Researcher: This site on the pyocin activator protein PrtN mixes aromatic and aliphatic side chains with arginines, so a binder has to cover greasy surface while accommodating positive charge. The starting design is a nanobody, and numbering runs sequentially along each chain.

Target: MSAESSNAIDSEIPLGRLASIRARYGELLDLEQLADFYRYPSVHAVRKAHQRGTLPVKLHRFPRKTGFYAKAEDVAKSVDDMIDV

Starting nanobody: EVQLVESGGGLVQAGGSLRLSCAASGSTSNVILTGWYRQAPGKQRVVVASILNIGLIDYSNSVKGRFTISRDNAKNTVYLQMNSLKPEDTAVYYCWLILAGMPKYWGQGTQVTVSS

Predicted complex (target, then binder):
């Protein structure tokens, strides 16, 4: 790592991908938020993608929460994977 | 199907500037991620810049402060403003985009050559 990297502490340094996703959606994304992020037309389309195995992120159920969620860290990882060819 | 057409490449002296454009046609309303790769002679393709649909922009360290990526959604066009060009920026530049559930789409590339 070059010394120039350490000089990038100004407010112009973009947030990392995970931090940006967390700032917008929080730690967990529900199906509606996943539709928004991945540009699916509806929650139904997200469910269909999950059933087909094409949703880029796995879904979880949590105690005391209704429905399915994805972790923001997994969403961020999915984007990194899309970039890496 | 989506088609991508890059333009704006060419020959430029070191220290100069170029603006690349990438016009997208076809179904583009559901783009998640778009950006630019470059491939120098004899090297693998590397990421130069990217824009996530939520507005997050990333640059490779080699181009930070010199290159600016932007998007005009009304024109379905992504731009790469390249300033302070160096000979090591010489490459074929490809734009790309990703839609959910689809393979990545690539353009045919535009050559950028920076002379010393």
């Amino acid at each position: 790592m070059s010394a120039e990297s350490s000089n990038a502490i100004d407010s112009e340094i973009p947030l990392g991908r995970l931090a940006s996703i967390r700032a917008r959606y929080g730690e967990l994304l529900d199906l509606e938020q996943l539709a928004d992020f991945y540009r699916y037309p509806s929650v139904h389309a997200v469910r269909k993608a999950h059933q087909r195995g094409t949703l880029p992120v796995k879904l979880h159920r949590f105690p005391r929460k209704t429905g399915f969620y994805a972790k923001a860290e997994d969403v961020a990882k999915s984007v990194d994977d899309m970039i890496d060819v | 199907e989506v088609q991508l057409v890059e333009s704006g490449g060419g020959l430029v002296q070191a220290g100069g500037s170029l603006r690349l454009s990438c016009a997208a046609s076809g179904s583009t309303s559901n783009v998640i991620l778009t950006g630019w790769y470059r491939q120098a002679p004899g090297k693998q393709r590397v990421v130069v810049a990217s824009i996530l649909n939520i507005g997050l922009i990333d640059y490779s360290n080699s181009v930070k402060g010199r290159f600016t990526i932007s998007r005009d959604n009304a024109k379905n066009t992504v731009y790469l403003q390249m300033n302070s060009l160096k000979p090591e920026d010489t490459a074929v530049y490809y734009c790309w985009l990703i839609l959910a559930g689809m393979p990545k789409y690539w353009g045919q590339g535009t050559q950028v050559t920076v002379s010393s």

Modeller: All the structures and binding effects here are computed, not measured, and may be mistaken. Each trial is compared with the parent sequence, meaning the best design so far.

Researcher: What is the expected outcome of changing the binder's leucine 56 to isoleucine, in CDR2?

Modeller: Binding is likely comparable to the parent sequence. Leu56 rests against the target's Arg17 and Ser20, while isoleucine, branching nearer the backbone, keeps only Ser20. The edit is not kept.

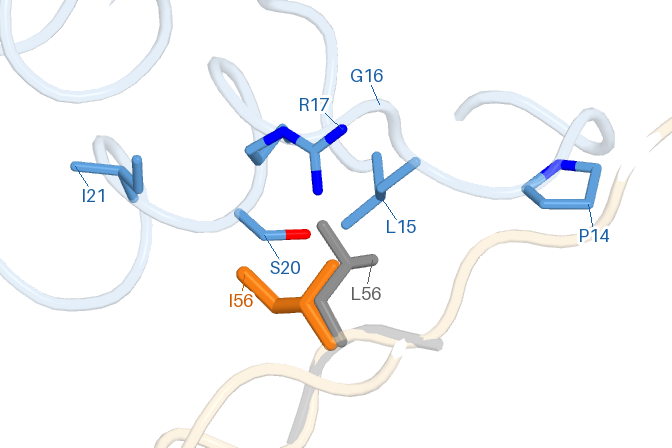
Leucine 56 to isoleucine, with the old side chain gray, the new one orange, and target residues including Arg17 and Ser20 blue. Each close-up shows one of several predicted models, with close polar atoms joined by dashes; the text goes by what most predictions agree on, which may be fewer bonds.

Researcher: What would you expect from alanine 100 to isoleucine with lysine 104 to alanine, both in CDR3?

Modeller: Expect roughly unchanged binding. Ile100 keeps alanine's contacts with the target's Tyr38 and Tyr40 and adds Pro56. However, Ala104 cannot make lysine's hydrogen bond to the backbone of target Ile83, and binder Leu33 leaves target Val79. Gains and losses may cancel, and neither edit stays.

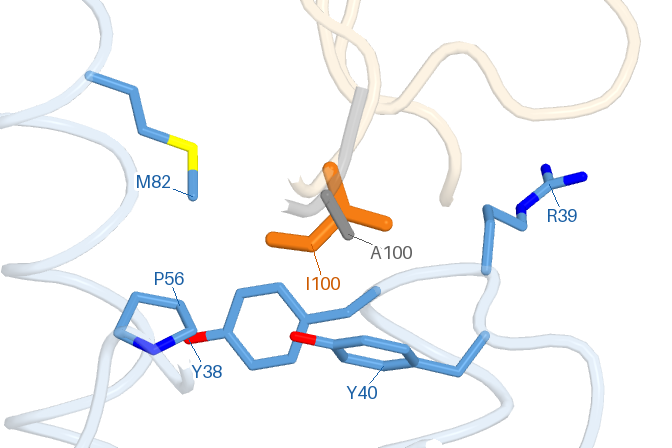
Alanine 100 to isoleucine, with target Tyr38, Tyr40 and Pro56.

Researcher: Does binding go down with aspartate 58 to serine, in CDR2?

Modeller: No, it is predicted to stay level, although the salt bridge to target Arg17 disappears and binder Leu56 loses target Ser20. Perhaps the bridge barely repays the cost of pulling its charges from water. The parent sequence stands.

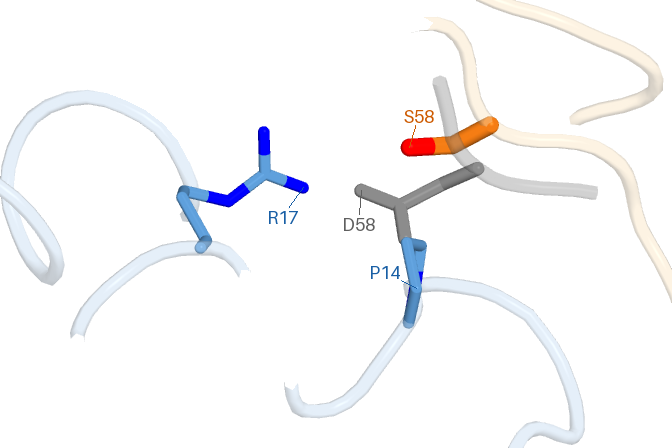
Aspartate 58 to serine, with target Pro14 and Arg17.

Researcher: How would you classify isoleucine 98 to methionine, in CDR3?

Modeller: Neutral for predicted affinity. Either hydrophobic side chain lies against the target's Met82, and a new contact between binder Ile32 and target Arg39 brings no evident benefit. Ile98 stays.

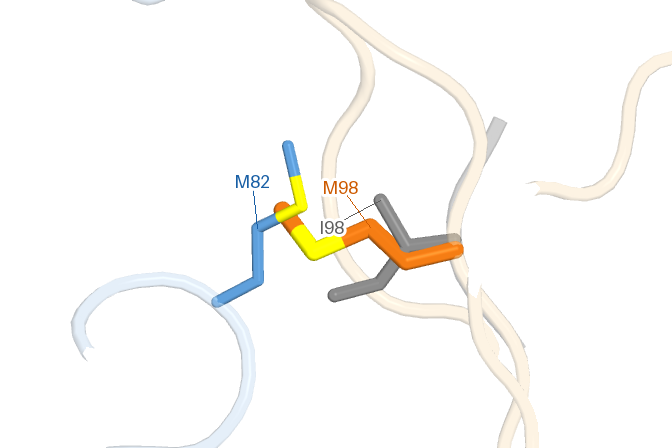
Isoleucine 98 to methionine, with target Met82.

Researcher: Does the nanobody bind better with valine 31 to threonine, in CDR1, plus aspartate 58 to serine?

Modeller: Yes, better in the prediction, and both edits enter the parent sequence. Ser58 again gives up the salt bridge to target Arg17. It was neutral alone, which points to Thr31 or the combination. The contacts don't explain the gain, since threonine, like valine, only grazes target Arg39.

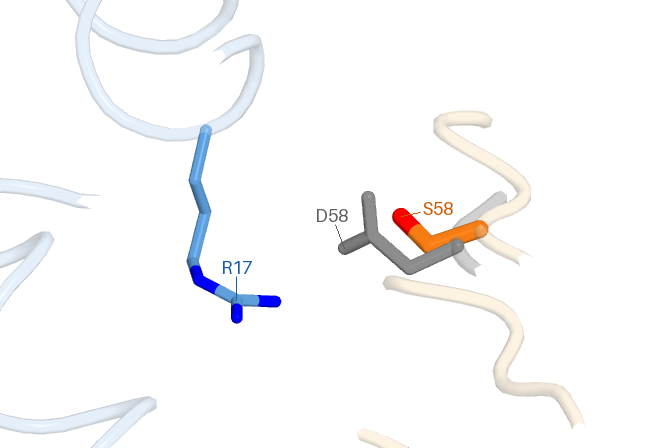
Aspartate 58 to serine, with target Arg17.

Researcher: Describe how the design binds with asparagine 53 to lysine and leucine 56 to asparagine, both in CDR2.

Modeller: Far more weakly, by prediction, with no reliable placement on the target, so both are dropped. Asn53 had lain against the target's Arg39 and hydrogen-bonded to the backbone at Phe37 and Arg39, while Leu56 covered Arg17. Lysine might be repelled by Arg39, and asparagine offers less nonpolar surface, but their effects cannot be separated.

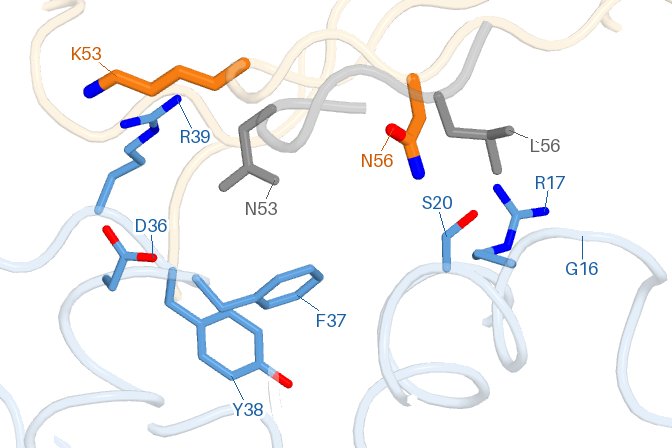
Leucine 56 to asparagine and asparagine 53 to lysine, laid onto the earlier pose, with target Arg17, Phe37 and Arg39.

Researcher: Give the expected outcome for isoleucine 54 to valine, in CDR2, with alanine 100 to isoleucine.

Modeller: Likely on a par with the parent sequence. The shorter Val54 holds the target's Arg24 and Phe37 but loses Ser20 and Ile21, and binder Asn53 loses its bond to target Phe37. In exchange, Ile100 reaches target Pro56 and binder Trp96 meets target Ile83. Neither edit is retained.

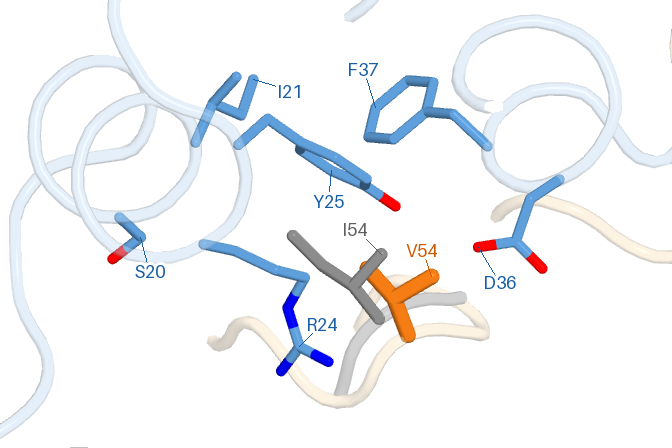
Isoleucine 54 to valine, with target Ser20, Ile21, Arg24 and Phe37.

Researcher: What should I expect from leucine 56 to tyrosine?

Modeller: Stronger binding, probably. Leucine touches only the target's Arg17 in this parent sequence, whereas tyrosine spreads across Gly16, Arg17 and Ser20. A flat ring can lie along an arginine and cover more of the helix surface, which may explain the gain. Tyr56 is carried forward.

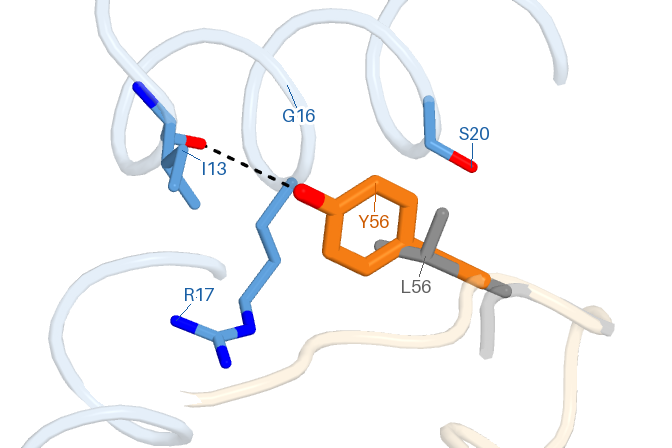
Leucine 56 to tyrosine, with target Gly16, Arg17 and Ser20.

Researcher: Does binding fall with isoleucine 54 to methionine and tyrosine 56 to aspartate?

Modeller: Yes, it is predicted to fall. Asp56 forms a salt bridge with the target's Arg17 and a hydrogen bond to Ser20 but gives up Gly16, while Met54 loses target Arg24. The new polar bonds apparently do not repay the lost packing, though either edit could be responsible. Both are discarded.

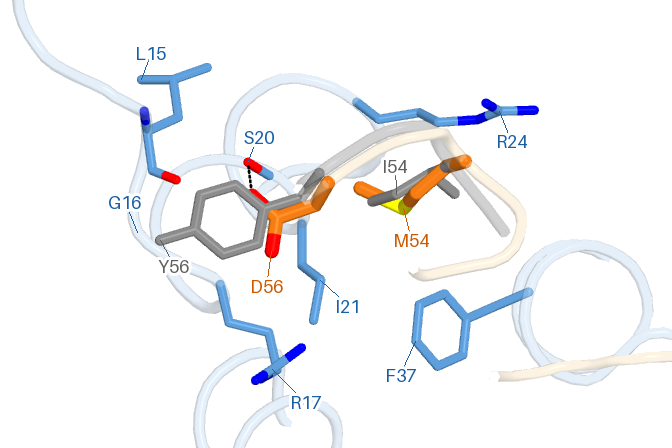
Isoleucine 54 to methionine and tyrosine 56 to aspartate, with target Arg17, Ser20, Arg24 and Phe37.

Researcher: Classify the variant with isoleucine 32 to methionine in CDR1, tyrosine 56 to lysine and isoleucine 98 to tyrosine.

Modeller: Strongly affinity-reducing in the model, which finds no dependable binding arrangement. Binder Ile32 had touched the target's Tyr38 and shared Met82 with binder Ile98. Tyr98 might crowd that spot, and Lys56 would bring positive charge toward target Arg17, but this trial isolates neither. The parent sequence is unchanged.

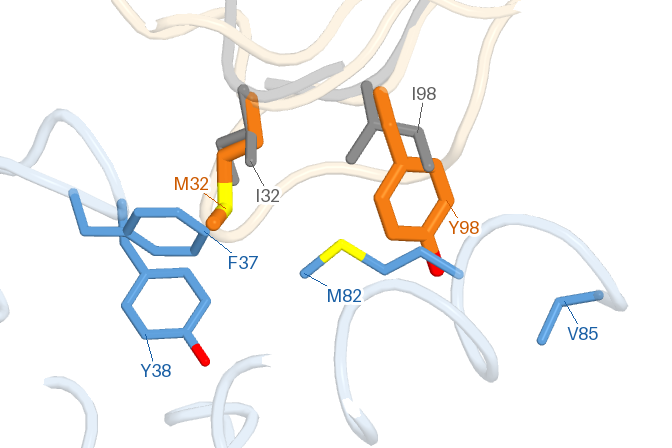
Isoleucine 32 to methionine and isoleucine 98 to tyrosine, laid onto the earlier pose, with target Tyr38 and Met82.

Researcher: Is binding better with isoleucine 32 to methionine alone?

Modeller: Yes, it is computed to be better, and Met32 is kept. The longer, flexible chain retains the target's Tyr38 and Met82 and adds Phe37 and Arg39, plausibly fitting this aromatic patch more fully. Binder Asn53 also gains a hydrogen bond to the backbone of target Asp36. The previous loss therefore probably involved Lys56, Tyr98 or both.

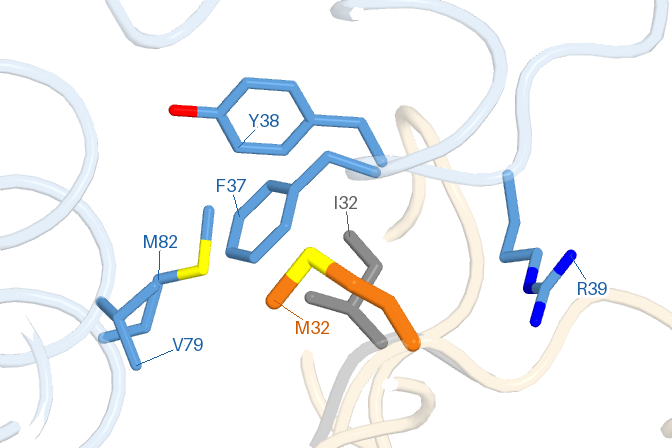
Isoleucine 32 to methionine, with target Phe37, Tyr38, Arg39 and Met82.

Researcher: How does it bind with asparagine 30 to isoleucine in CDR1, plus leucine 52 to methionine and serine 58 to arginine in CDR2?

Modeller: Much more weakly than the parent sequence, the prediction says, so none is kept. Arg58 puts positive charge near the target's Arg17, a plausible penalty. Met52 trades target Val79 for Ile21, and Ile30 loses a faint touch on target Arg39. New contacts from binder Ala100 and Lys104, to target Tyr38 and Ile83 respectively, do not compensate.

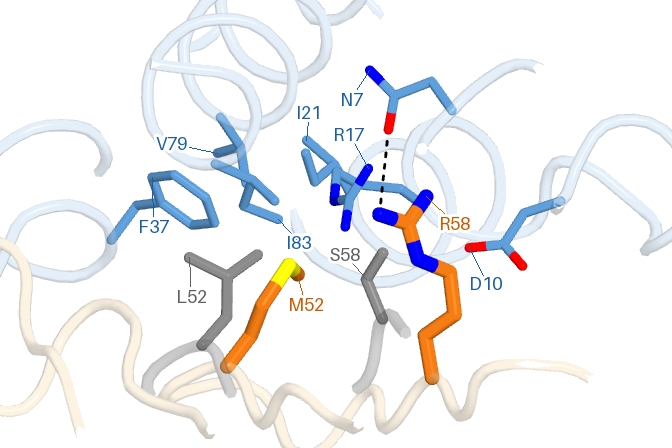
Leucine 52 to methionine and serine 58 to arginine, with target Arg17, Ile21, Phe37 and Val79.

Researcher: What is the outlook for methionine 32 to leucine, asparagine 53 to alanine and tyrosine 56 to isoleucine?

Modeller: Binding is likely improved, and all three are adopted. Leu32 keeps the target's Phe37, Tyr38 and Met82 but loses Arg39. Ala53 still touches target Arg39, without asparagine's hydrogen bonds to the Asp36 and Phe37 backbone. Ile56 keeps target Arg17 and Ser20 but not Gly16, and binder Ile54 leaves target Ile21. These losses don't explain the gain, though they suggest those hydrogen bonds are dispensable.

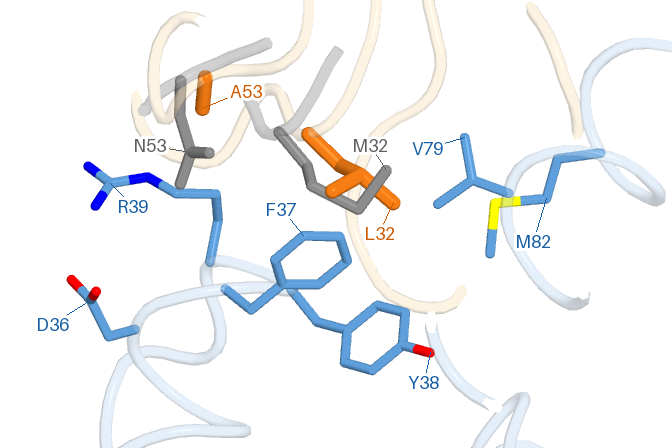
Methionine 32 to leucine and asparagine 53 to alanine, with target Phe37, Tyr38, Arg39 and Met82.

Researcher: What would you expect from leucine 32 to isoleucine, isoleucine 56 to tryptophan and lysine 104 to methionine?

Modeller: Expect far weaker binding, with no trustworthy model of the complex. Met104 cannot make lysine's hydrogen bond, by now to the backbone of target Met82. Trp56 may be too bulky beside target Arg17 and Ser20, although tyrosine fitted, and Ile32, tolerated earlier, may fit target Phe37 and Tyr38 less well. The cause is unresolved, and none is kept.

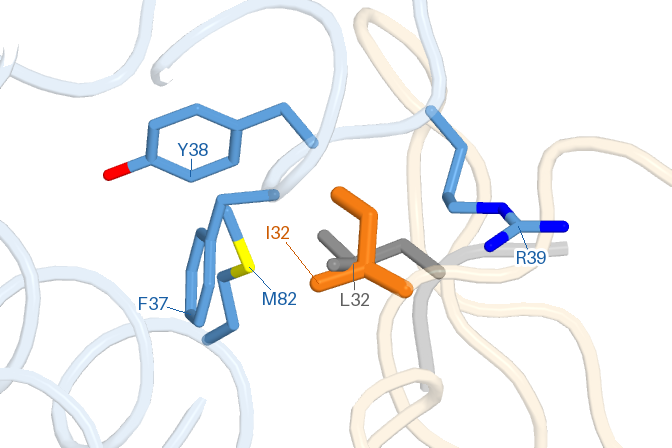
Leucine 32 to isoleucine, with target Phe37, Tyr38 and Met82.

Researcher: Does binding drop with threonine 31 to serine and leucine 52 to methionine?

Modeller: Yes, a drop is predicted, so the parent sequence stays. Ser31 still brushes the target's Arg39, and Met52 still meets Phe37 and Val79. Binder Leu33 loses target Val79, hinting at disturbed packing, but the contacts say little more.

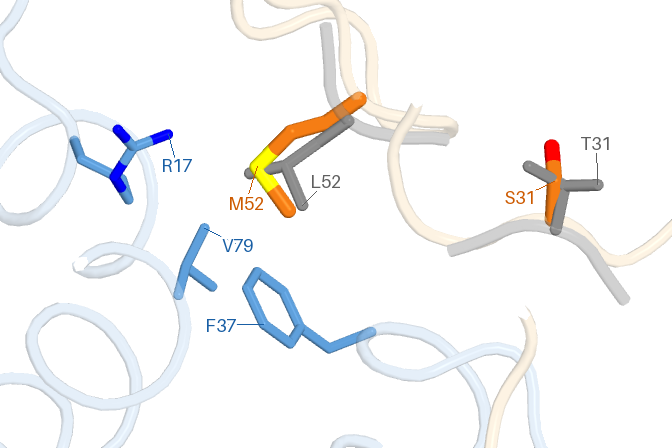
Leucine 52 to methionine and threonine 31 to serine, with target Arg17, Phe37 and Val79.

Researcher: How do you classify alanine 100 to isoleucine with lysine 104 to proline?

Modeller: Affinity-enhancing, as modelled, and both are carried forward. Ile100 extends alanine's contact with the target's Tyr38 and Tyr40 to Pro56. Pro104 gives up the hydrogen bond to target Met82 and makes no lasting contact, but might stiffen CDR3. Ile100 appeared in earlier neutral pairs, so it cannot take the credit alone.

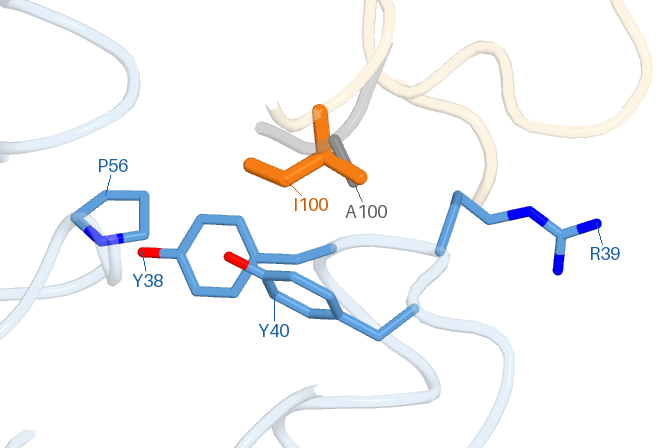
Alanine 100 to isoleucine, with target Tyr38, Tyr40 and Pro56.

Researcher: Does it bind better with serine 50 to histidine and alanine 53 to methionine, both in CDR2?

Modeller: No, it is predicted to be much worse, and neither stays. Ser50 only skims the target's Arg17 and Ile83, whereas histidine rests on Ile83. Met53 meets target Arg39, as alanine does. Binder Ser58 gains a hydrogen bond to target Arg17, but binder Leu33 loses target Val79. The larger side chains may push the surfaces out of register.

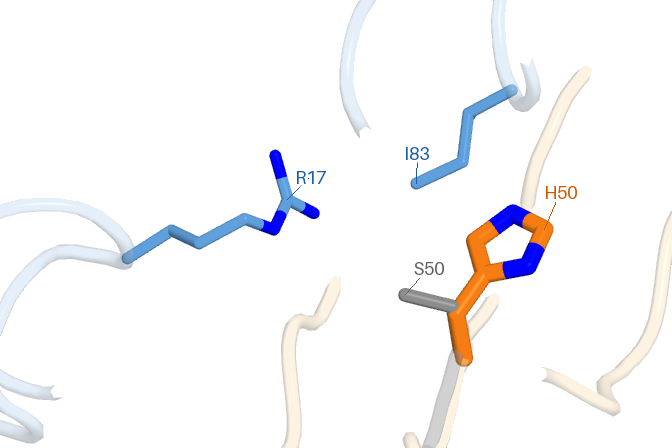
Serine 50 to histidine, with target Arg17 and Ile83.

Researcher: Which design is best overall?

Modeller: The one carrying Thr31, Leu32, Ala53, Ile56, Ser58, Ile100 and Pro104. Its interface is confidently modelled, and its predicted binding is far better than the starting design's.

Final nanobody: EVQLVESGGGLVQAGGSLRLSCAASGSTSNTLLTGWYRQAPGKQRVVVASILAIGIISYSNSVKGRFTISRDNAKNTVYLQMNSLKPEDTAVYYCWLILIGMPPYWGQGTQVTVSS

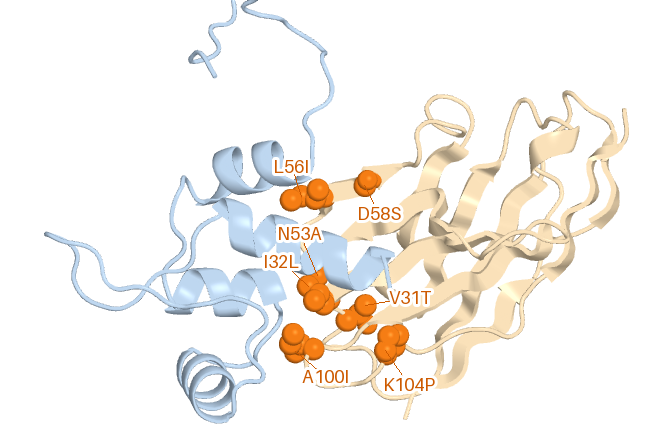
The final complex, with the target pale blue, the binder pale orange and side chains that differ from the start as orange spheres.

Researcher: What does this target want from a binder?

Modeller: The predictions favor mostly medium-sized hydrophobic side chains. Binder Leu32 covers target Tyr38 and Met82, Leu33 and Leu52 share target Val79, and Leu52 and Ile54 meet target Phe37, with Ile54 also reaching the target's Arg24 and Tyr25. Binder Ile100 spans target Tyr38, Tyr40 and Pro56. Binder Tyr37, Val47 and Trp96 surround target Ile83, with Tyr37 hydrogen-bonding to its backbone.

Near the target's arginines, the predictions favor uncharged binder residues: isoleucine or tyrosine at 56, and small side chains at 50, 53 and 58. Salt bridges to target Arg17 show no clear benefit. Positive charge at binder positions 53, 56 or 58, methionine at 52, and bulky rings at 50 or 98 are best avoided, although each of those warnings rests on combined edits.